The target is an antitoxin Xre/MbcA/ParS-like toxin-binding domain-containing protein from Rhodanobacteraceae.

Target sequence (residues named without a prefix): MAVGIMRRIANLAHGIEPNRQAVWEWIHNTPIEEFDGRTALELVFDGQGERVVSLLEDILARREG

Starting antibody Fv (heavy chain H: and light chain L:, each numbered sequentially): VH: EVQLVESGAEVKKPGSSVKVSCKASGYTFSSYLMHWVRQAPGQGLEWMGGIYPGSGVTYYAQKFQGRVTITADESTSTAYMELSSLRSEDTAVYYCARLPLRRSELDAVWGQGTTVTVSS VL: QSALTQPASVSGSLGQSVTISCTGTSSGVVYPPGVSWYQQHPGKAPNLMIYESTRPSGVSNRFSGSKSGNTASLTISGLQAEDEADYYCSSFDEDEFAVFGGGTKLTVL

Predicted complex (target, then binder):
């Protein structure tokens, strides 16, 4: 099955935050400092969802290293 | 006042295409996702896709399998939805809508609907 | 199947309360903050009644929304004749920005 950009973001964020509801709250409502206070949802609207993916991948890599 | 005004009713033959327009006013057109939703007679609401006019990014429901093309013209604040290879099952009222996707966007606005009739 | 399941119809007497449910299927999920409720009278465009648990300006406080698990609920208290309409829940699937329930016809007795 194809995985959409929102599903990719949610899956990566779930690797950081085990509460699935909190992951979706974060996607919709939490400003991201690295992106000038825009939310993950806003970046997806702007066609920049891969930037959110990269941020989350970096966070996960640092936590494993 | 936020308004969405759609183009007039269309009667089409199977196999043809229809293009419905949606002119927005009263808000910053480029800043909000514009949705297209249809409703066949006696049936429920069905999401077709949407566009974020600022970036031109589009989203399409899988069901329409490349038959839908959604565009926007920022200079006229107008979104367009084109449905090709029409069938009788495409007879419906077609709405454009601004729907809430964030807590700060509680102002839902629907166009008046465009009736498209596909008859052989 | 990314469908939201609603009962096909509900009914209630004038002055009573009714609740309309909206449940995600095995591939659909009711996510906060994505759930909205729309009222549609015959021949008219839908109207937003509830986003999450919040009423837009101008919507009667007789309308309220809640969520528990994978089920969202719209409750209408003090039923009036004009409440007779079709009601749709909407959320998103991870791959689509809007998914609508099948709709519920409310009959006021």
């Amino acid at each position: 099955m194809a995985v959409g950009i929102m599903r990719r973001i949610a899956n990566l964020a779930h690797g950081i935050e085990p509460n699935r509801q909190a992951v979706w709250e974060w996607i919709h409502n939490t400003p991201i400092e690295e992106f000038d206070g825009r939310t993950a949802l806003e970046l997806v609207f702007d066609g920049q969802g891969e930037r959110v993916v990269s941020l989350l991948e970096d966070i996960l890599a640092r936590r494993e290293g | 006042e936020v308004q969405l005004v759609e183009s007039g009713a269309e009667v089409k033959k199977p196999g043809s295409s229809v293009k419905v327009s949606c002119k927005a006013s009263g808000y910053t057109f480029s800043s909000y996702l514009m949705h297209w939703v249809r409703q066949a007679p006696g049936q429920g609401l069905e999401w077709m896709g949407g566009i974020y006019p600022g970036s031109g990014v589009t989203y399409y429901a899988q069901k329409f399998q490349g038959r839908v093309t959604i565009t926007a013209d920022e200079s006229t604040s107008t979104a367009y939805m084109e449905l090709s290879s029409l069938r009788s099952e495409d007879t419906a009222v077609y709405y454009c809508a601004r729907l809430p996707l964030r807590r700060s966007e509680l102002d839902a606005v629907w166009g008046q609907g465009t009736t498209v009739t596909v008859s052989s | 199947q990314s469908a939201l399941t609603q009962p096909a119809s509900v009914s209630g007497s004038l002055g009573q309360s009714v609740t309309i449910s909206c449940t995600g299927t095995s591939s659909g999920v009711v996510y906060p903050p994505g759930v909205s409720w729309y009222q549609q009278h015959p021949g008219k465009a839908p109207n937003l009644m509830i986003y999450e648990s919040t009423r837009p300006s101008g919507v009667s406080n007789r309308f309220s929304g809640s969520k528990s698990g994978n089920t969202a609920s719209l409750t209408i208290s003090g039923l009036q004749a004009e409440d007779e309409a079709d009601y749709y829940c909407s959320s998103f699937d991870e791959d689509e920005f809007a998914v609508f329930g099948g709709g519920t016809k409310l009959t006021v007795l």

Every structure and outcome here is a computed prediction, untested by experiment.

## Trial 1: H:L33F + L:D93S

H:L33 rests against the target's F45, while L:D93 has no steady partner. What do phenylalanine and serine do in their places?

The design ranks higher than the start and becomes the reference, the running best that later changes build on. H:F33 keeps the F45 contact, L:S93 grazes W24, and L:E94 gains a salt bridge to R20. Pairing two aromatic rings may help, though this trial cannot separate the changes.

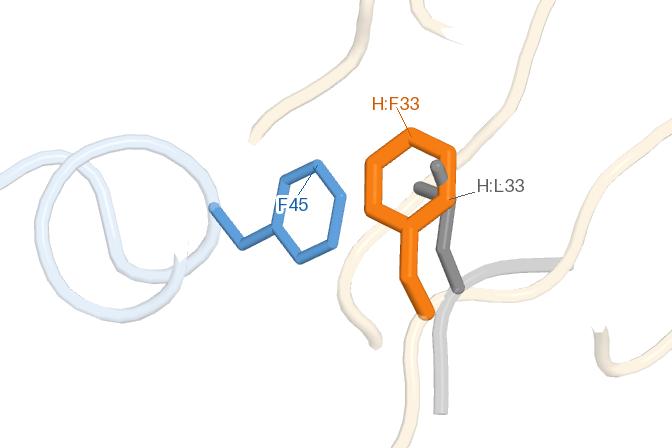
H:L33F beside F45, with the old side chain gray, the new one orange and the target blue. Dashes in these pictures mark polar contacts in a single prediction; only those that persist from model to model count as bonds in the text.

## Trial 2: L:D95S

In the third light-chain loop, L:D95 forms a salt bridge with R7. Can serine stand in?

The variant is predicted to bind more weakly. Serine finds no lasting contact, suggesting that the negative charge facing R7 matters.

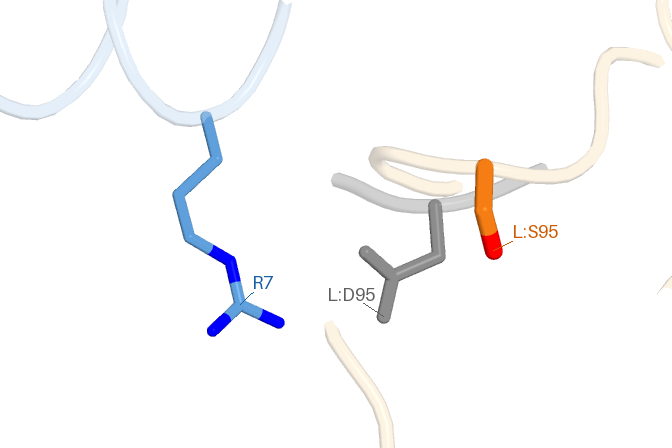
L:D95S beside the target's R7.

## Trial 3: H:R102H + L:E94F

H:R102 pairs with E42, while L:E94 pairs with R7 and R20 and leans on W24. What if histidine and phenylalanine replace these charges?

The pair ranks lower. H:H102 hydrogen-bonds to E42 and touches N29 and T39, and L:F94 meets M6, R7 and W24. These contacts apparently fail to repay the lost salt bridges.

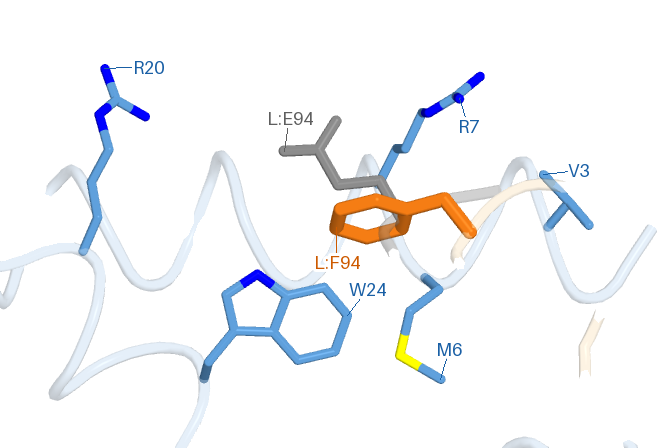
L:E94F among the target's M6, R7, R20 and W24.

## Trial 4: H:R103G

H:R103, in the third heavy-chain loop, makes a salt bridge with E25 and touches N29. What happens without its side chain?

The design ranks higher and becomes the reference. Glycine makes no steady contact, although H:H35 now reaches F45. The contacts do not readily explain the gain; perhaps a more flexible loop settles better.

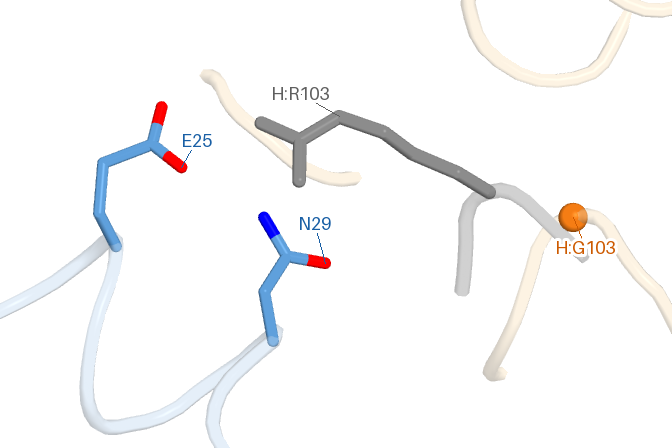
H:R103G near the target's E25 and N29.

## Trial 5: L:P56L

L:P56, in the second light-chain loop, has no regular contact with the target. Does leucine there make a difference?

Predicted binding weakens. Leucine also stays clear, yet L:P33 loses W24 and E25, and L:Y51 loses its hydrogen bond to H28. Proline's rigidity may support the site from a distance.

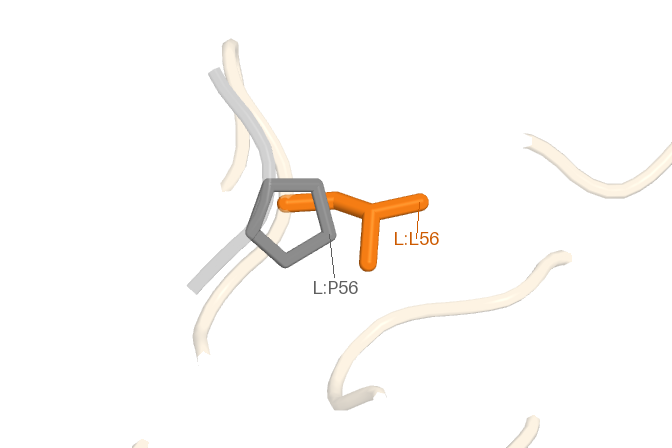
L:P56L, with no target residue close enough to draw.

## Trial 6: H:R102S + L:Y51F

H:R102 holds its salt bridge with E42, and the framework residue L:Y51 hydrogen-bonds to H28. How do serine and phenylalanine compare?

They rank far lower. Neither keeps hold of the target. Removing a charge and a hydroxyl together probably explains the drop, in unknown shares.

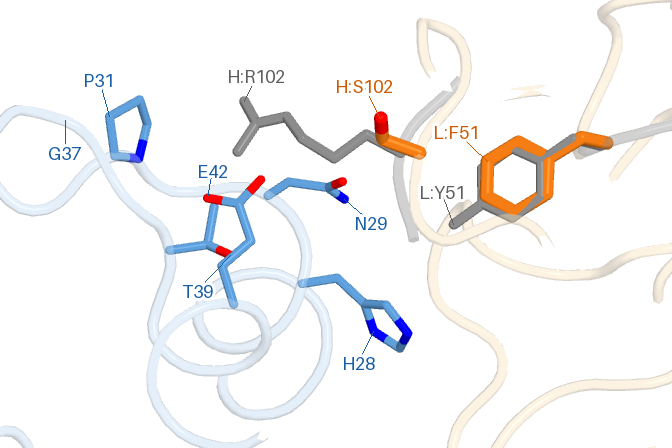
H:R102S + L:Y51F, with target residues including H28 and E42.

## Trial 7: H:S55W + L:Y31R

H:S55 only brushes D46, and L:Y31 has no steady partner in the reference. What do tryptophan and arginine bring?

The variant is predicted to bind much more weakly. It cannot be placed on the target with confidence, so no contacts can explain why.

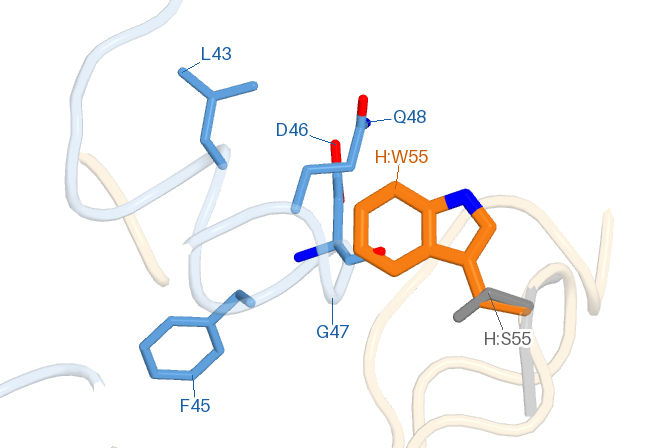
H:S55W laid onto the earlier pose, near the target's F45, D46 and G47.

## Trial 8: H:H35I + H:S55Y

H:H35 touches F45, and H:S55 sits at the edge of D46. How does the design fare with isoleucine and tyrosine?

It ranks far lower, again without a reliable pose. A large ring may not fit at H:55, but both attempts include a second change.

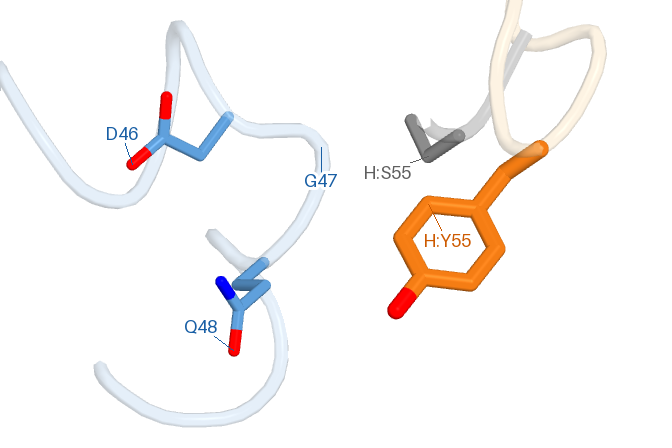
H:S55Y near the target's D46, G47 and Q48.

## Trial 9: L:S93W + L:D95A

L:S93 lightly touches M6 and W24, while L:D95 pairs with R7. What comes of enlarging one and trimming the other?

This combination ranks lower, and the pose shifts. Tryptophan lies against M6, R7, A10 and W24, with a backbone hydrogen bond to R7, while alanine merely grazes G4 and R7. As in trial 2, the missing salt bridge is a plausible cost.

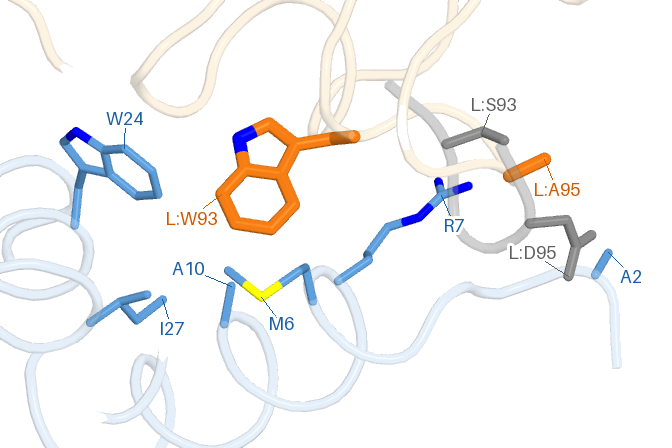
L:S93W + L:D95A near M6, R7, A10 and W24, with the old binder laid onto the new pose.

## Trial 10: L:Y31T + L:G34L

In the first light-chain loop, L:Y31 lacks a steady contact and L:G34 just reaches H28. Do threonine and leucine alter the ranking?

It stays about level, and the reference is kept. Threonine brushes W24, leucine settles against H28, and L:E52 hydrogen-bonds to H28. Meanwhile L:P33 loses E25 and H28, so gains and losses may cancel.

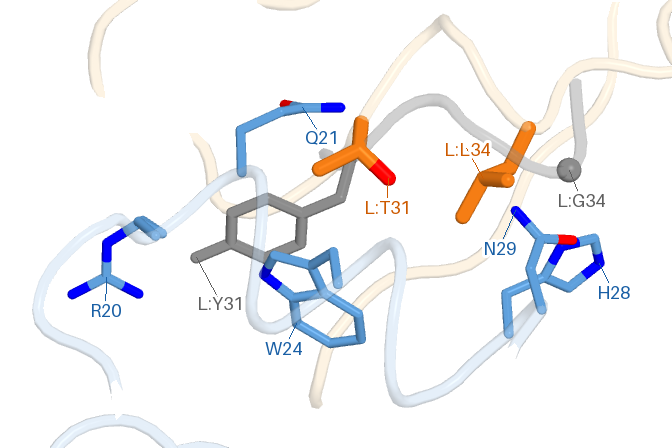
L:Y31T + L:G34L near the target's Q21, W24 and H28.

## Trial 11: H:F33L

H:F33, in the first heavy-chain loop, sits against F45. What if it alone returns to leucine?

The reversal ranks lower. Leucine still touches F45, but H:H35 no longer does. This isolates a benefit of phenylalanine, probably from its broad, flat ring.

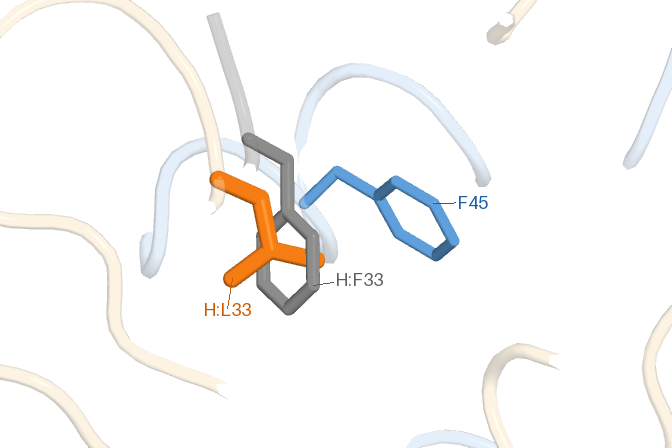
H:F33L beside the target's F45.

## Trial 12: H:Y59N + L:G34F

H:Y59 touches I5 and hydrogen-bonds to the backbone of V44, while L:G34 skims H28. What follows from asparagine and phenylalanine?

The design is predicted to bind more tightly and becomes the reference. H:N59 has no steady contact, whereas L:F34 spans W24, E25 and H28. Nearby, L:V30 meets W24, L:P32 meets Q21, and L:E52 hydrogen-bonds to H28. Either change could be responsible.

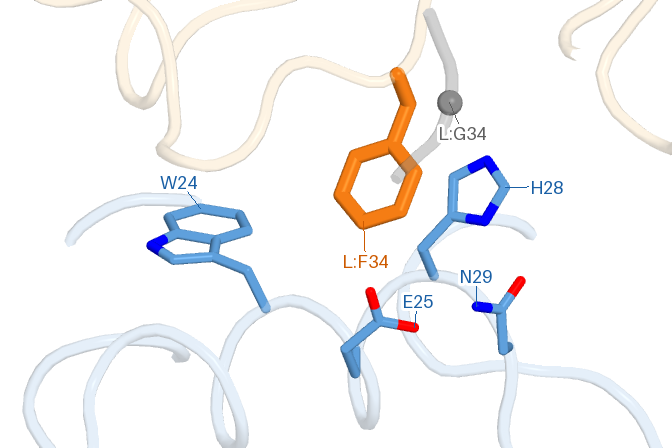
L:G34F beside the target's W24, E25, H28 and N29.

## Trial 13: L:P32L

L:P32 now rests on Q21. Can leucine do the same job?

The change ranks lower. Leucine loses Q21, L:F34 loses W24 and E25, and the bond from L:E52 to H28 disappears. Proline likely shapes this loop for its neighbors.

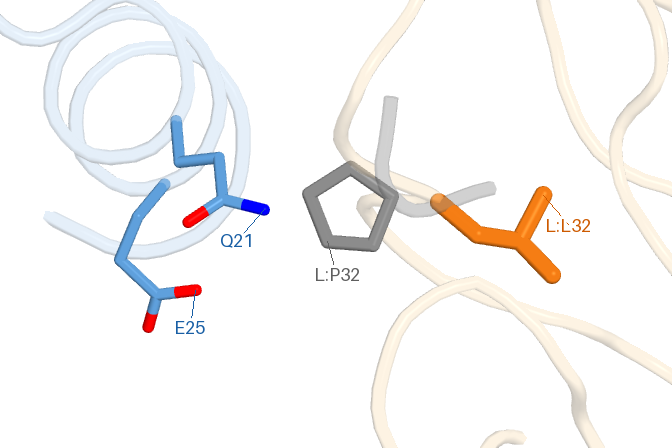
L:P32L near the target's Q21 and E25.

## Trial 14: L:E94M

L:E94 lies against R7 and W24, with salt bridges to R7 and R20 and a backbone hydrogen bond to R7. How does uncharged methionine compare?

Binding is predicted to be weaker. Methionine retains the packing and backbone bond and adds A10, which points to the lost charge as the cause.

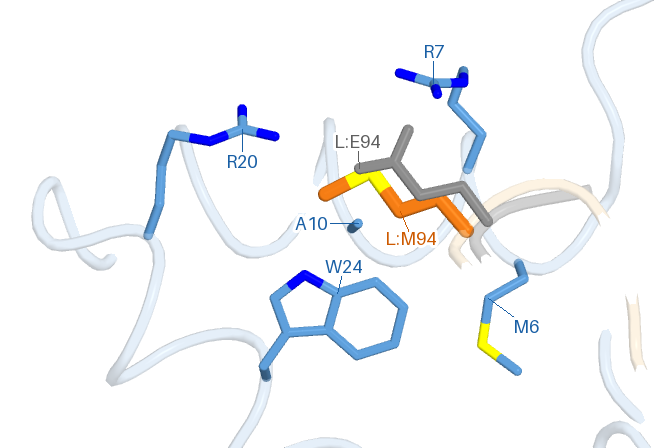
L:E94M among the target's R7, A10, R20 and W24.

## Trial 15: H:F33I + L:F34L

H:F33 contacts F45, and L:F34 covers W24, E25 and H28. What if both rings become branched aliphatic side chains?

The design ranks far lower, with a shifted pose. Isoleucine loses F45, while leucine keeps W24 and H28. Given trial 11, the heavy-chain change is the likelier cause, though it is not isolated.

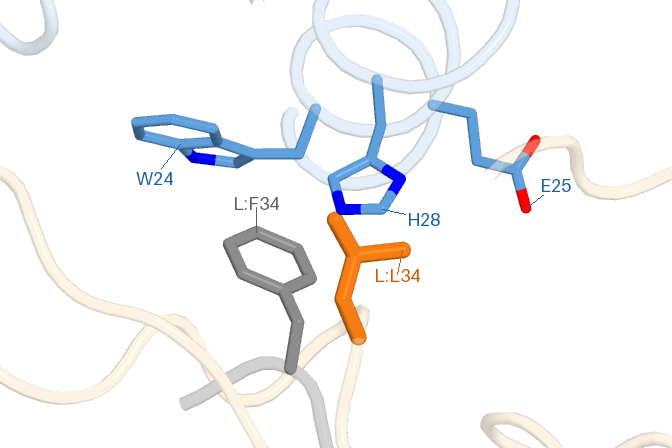
L:F34L near W24, E25 and H28, with the old binder laid onto the new pose.

## Trial 16: H:F33L

H:F33 still faces F45, but the reference has changed since trial 11. How does leucine fare now?

This time the design ranks far lower. Leucine touches F45, but H:V57 loses G47, L:P32 loses Q21, and L:E52 loses its bond to H28. The ring may help seat the whole antibody.

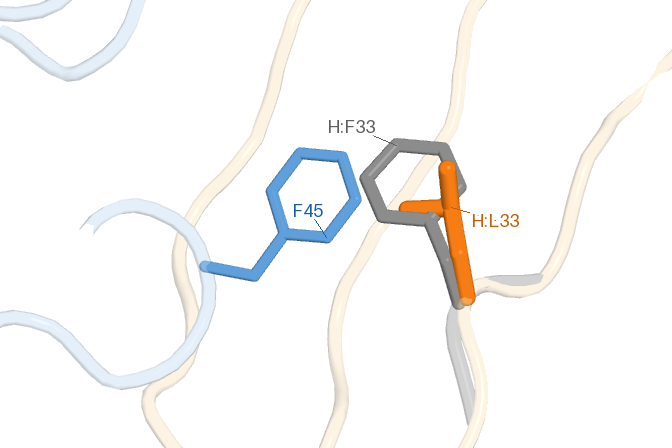
H:F33L beside F45, with the old binder laid onto the new pose.

## Trial 17: L:F34G

L:F34 lies across W24, E25 and H28. What does restoring glycine do?

The ranking is about unchanged, so the reference stays. Glycine only grazes H28, but L:P33 takes up E25 and H28, and L:K67 forms a salt bridge with E25. The light chain seems to compensate. That suggests H:Y59N drives the gain in trial 12, for reasons the contacts do not reveal.

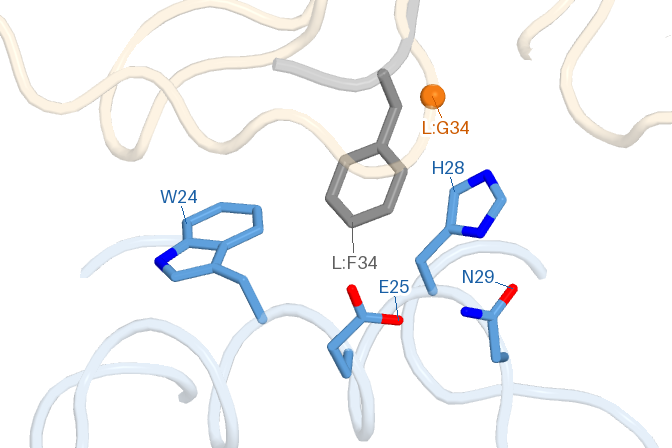
L:F34G beside the target's W24, E25, H28 and N29.

## What this target wants

The best design comes from trial 12 and carries H:L33F + H:Y59N + H:R103G + L:G34F + L:D93S. It ranks far higher than the start, with moderate confidence in its predicted interface.

Final sequence: VH: EVQLVESGAEVKKPGSSVKVSCKASGYTFSSYFMHWVRQAPGQGLEWMGGIYPGSGVTNYAQKFQGRVTITADESTSTAYMELSSLRSEDTAVYYCARLPLRGSELDAVWGQGTTVTVSS VL: QSALTQPASVSGSLGQSVTISCTGTSSGVVYPPFVSWYQQHPGKAPNLMIYESTRPSGVSNRFSGSKSGNTASLTISGLQAEDEADYYCSSFSEDEFAVFGGGTKLTVL

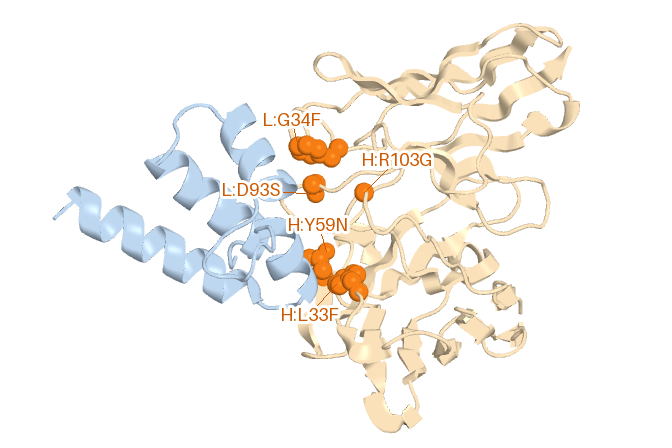
The final complex, with the target pale blue, the binder pale orange and changed side chains as orange spheres.

The predictions favor phenylalanine at H:33 against F45, which H:Y52, H:L101 and L:F97 also surround. They favor acidic side chains at L:94, facing R7 and R20, and at L:95, facing R7. Arginine at H:102 opposite E42 also looks worth keeping, though it is only tested in paired changes.

L:F92 and the first light-chain loop cover W24 and H28, where L:34 can be phenylalanine or glycine. Glycine is preferred to arginine at H:103, and apparently asparagine to tyrosine at H:59, despite the contacts given up.

The predictions discourage trading the L:94 and L:95 salt bridges for hydrophobic packing, replacing the prolines at L:32 and L:56 with leucine, and, less certainly, putting a large ring at H:55.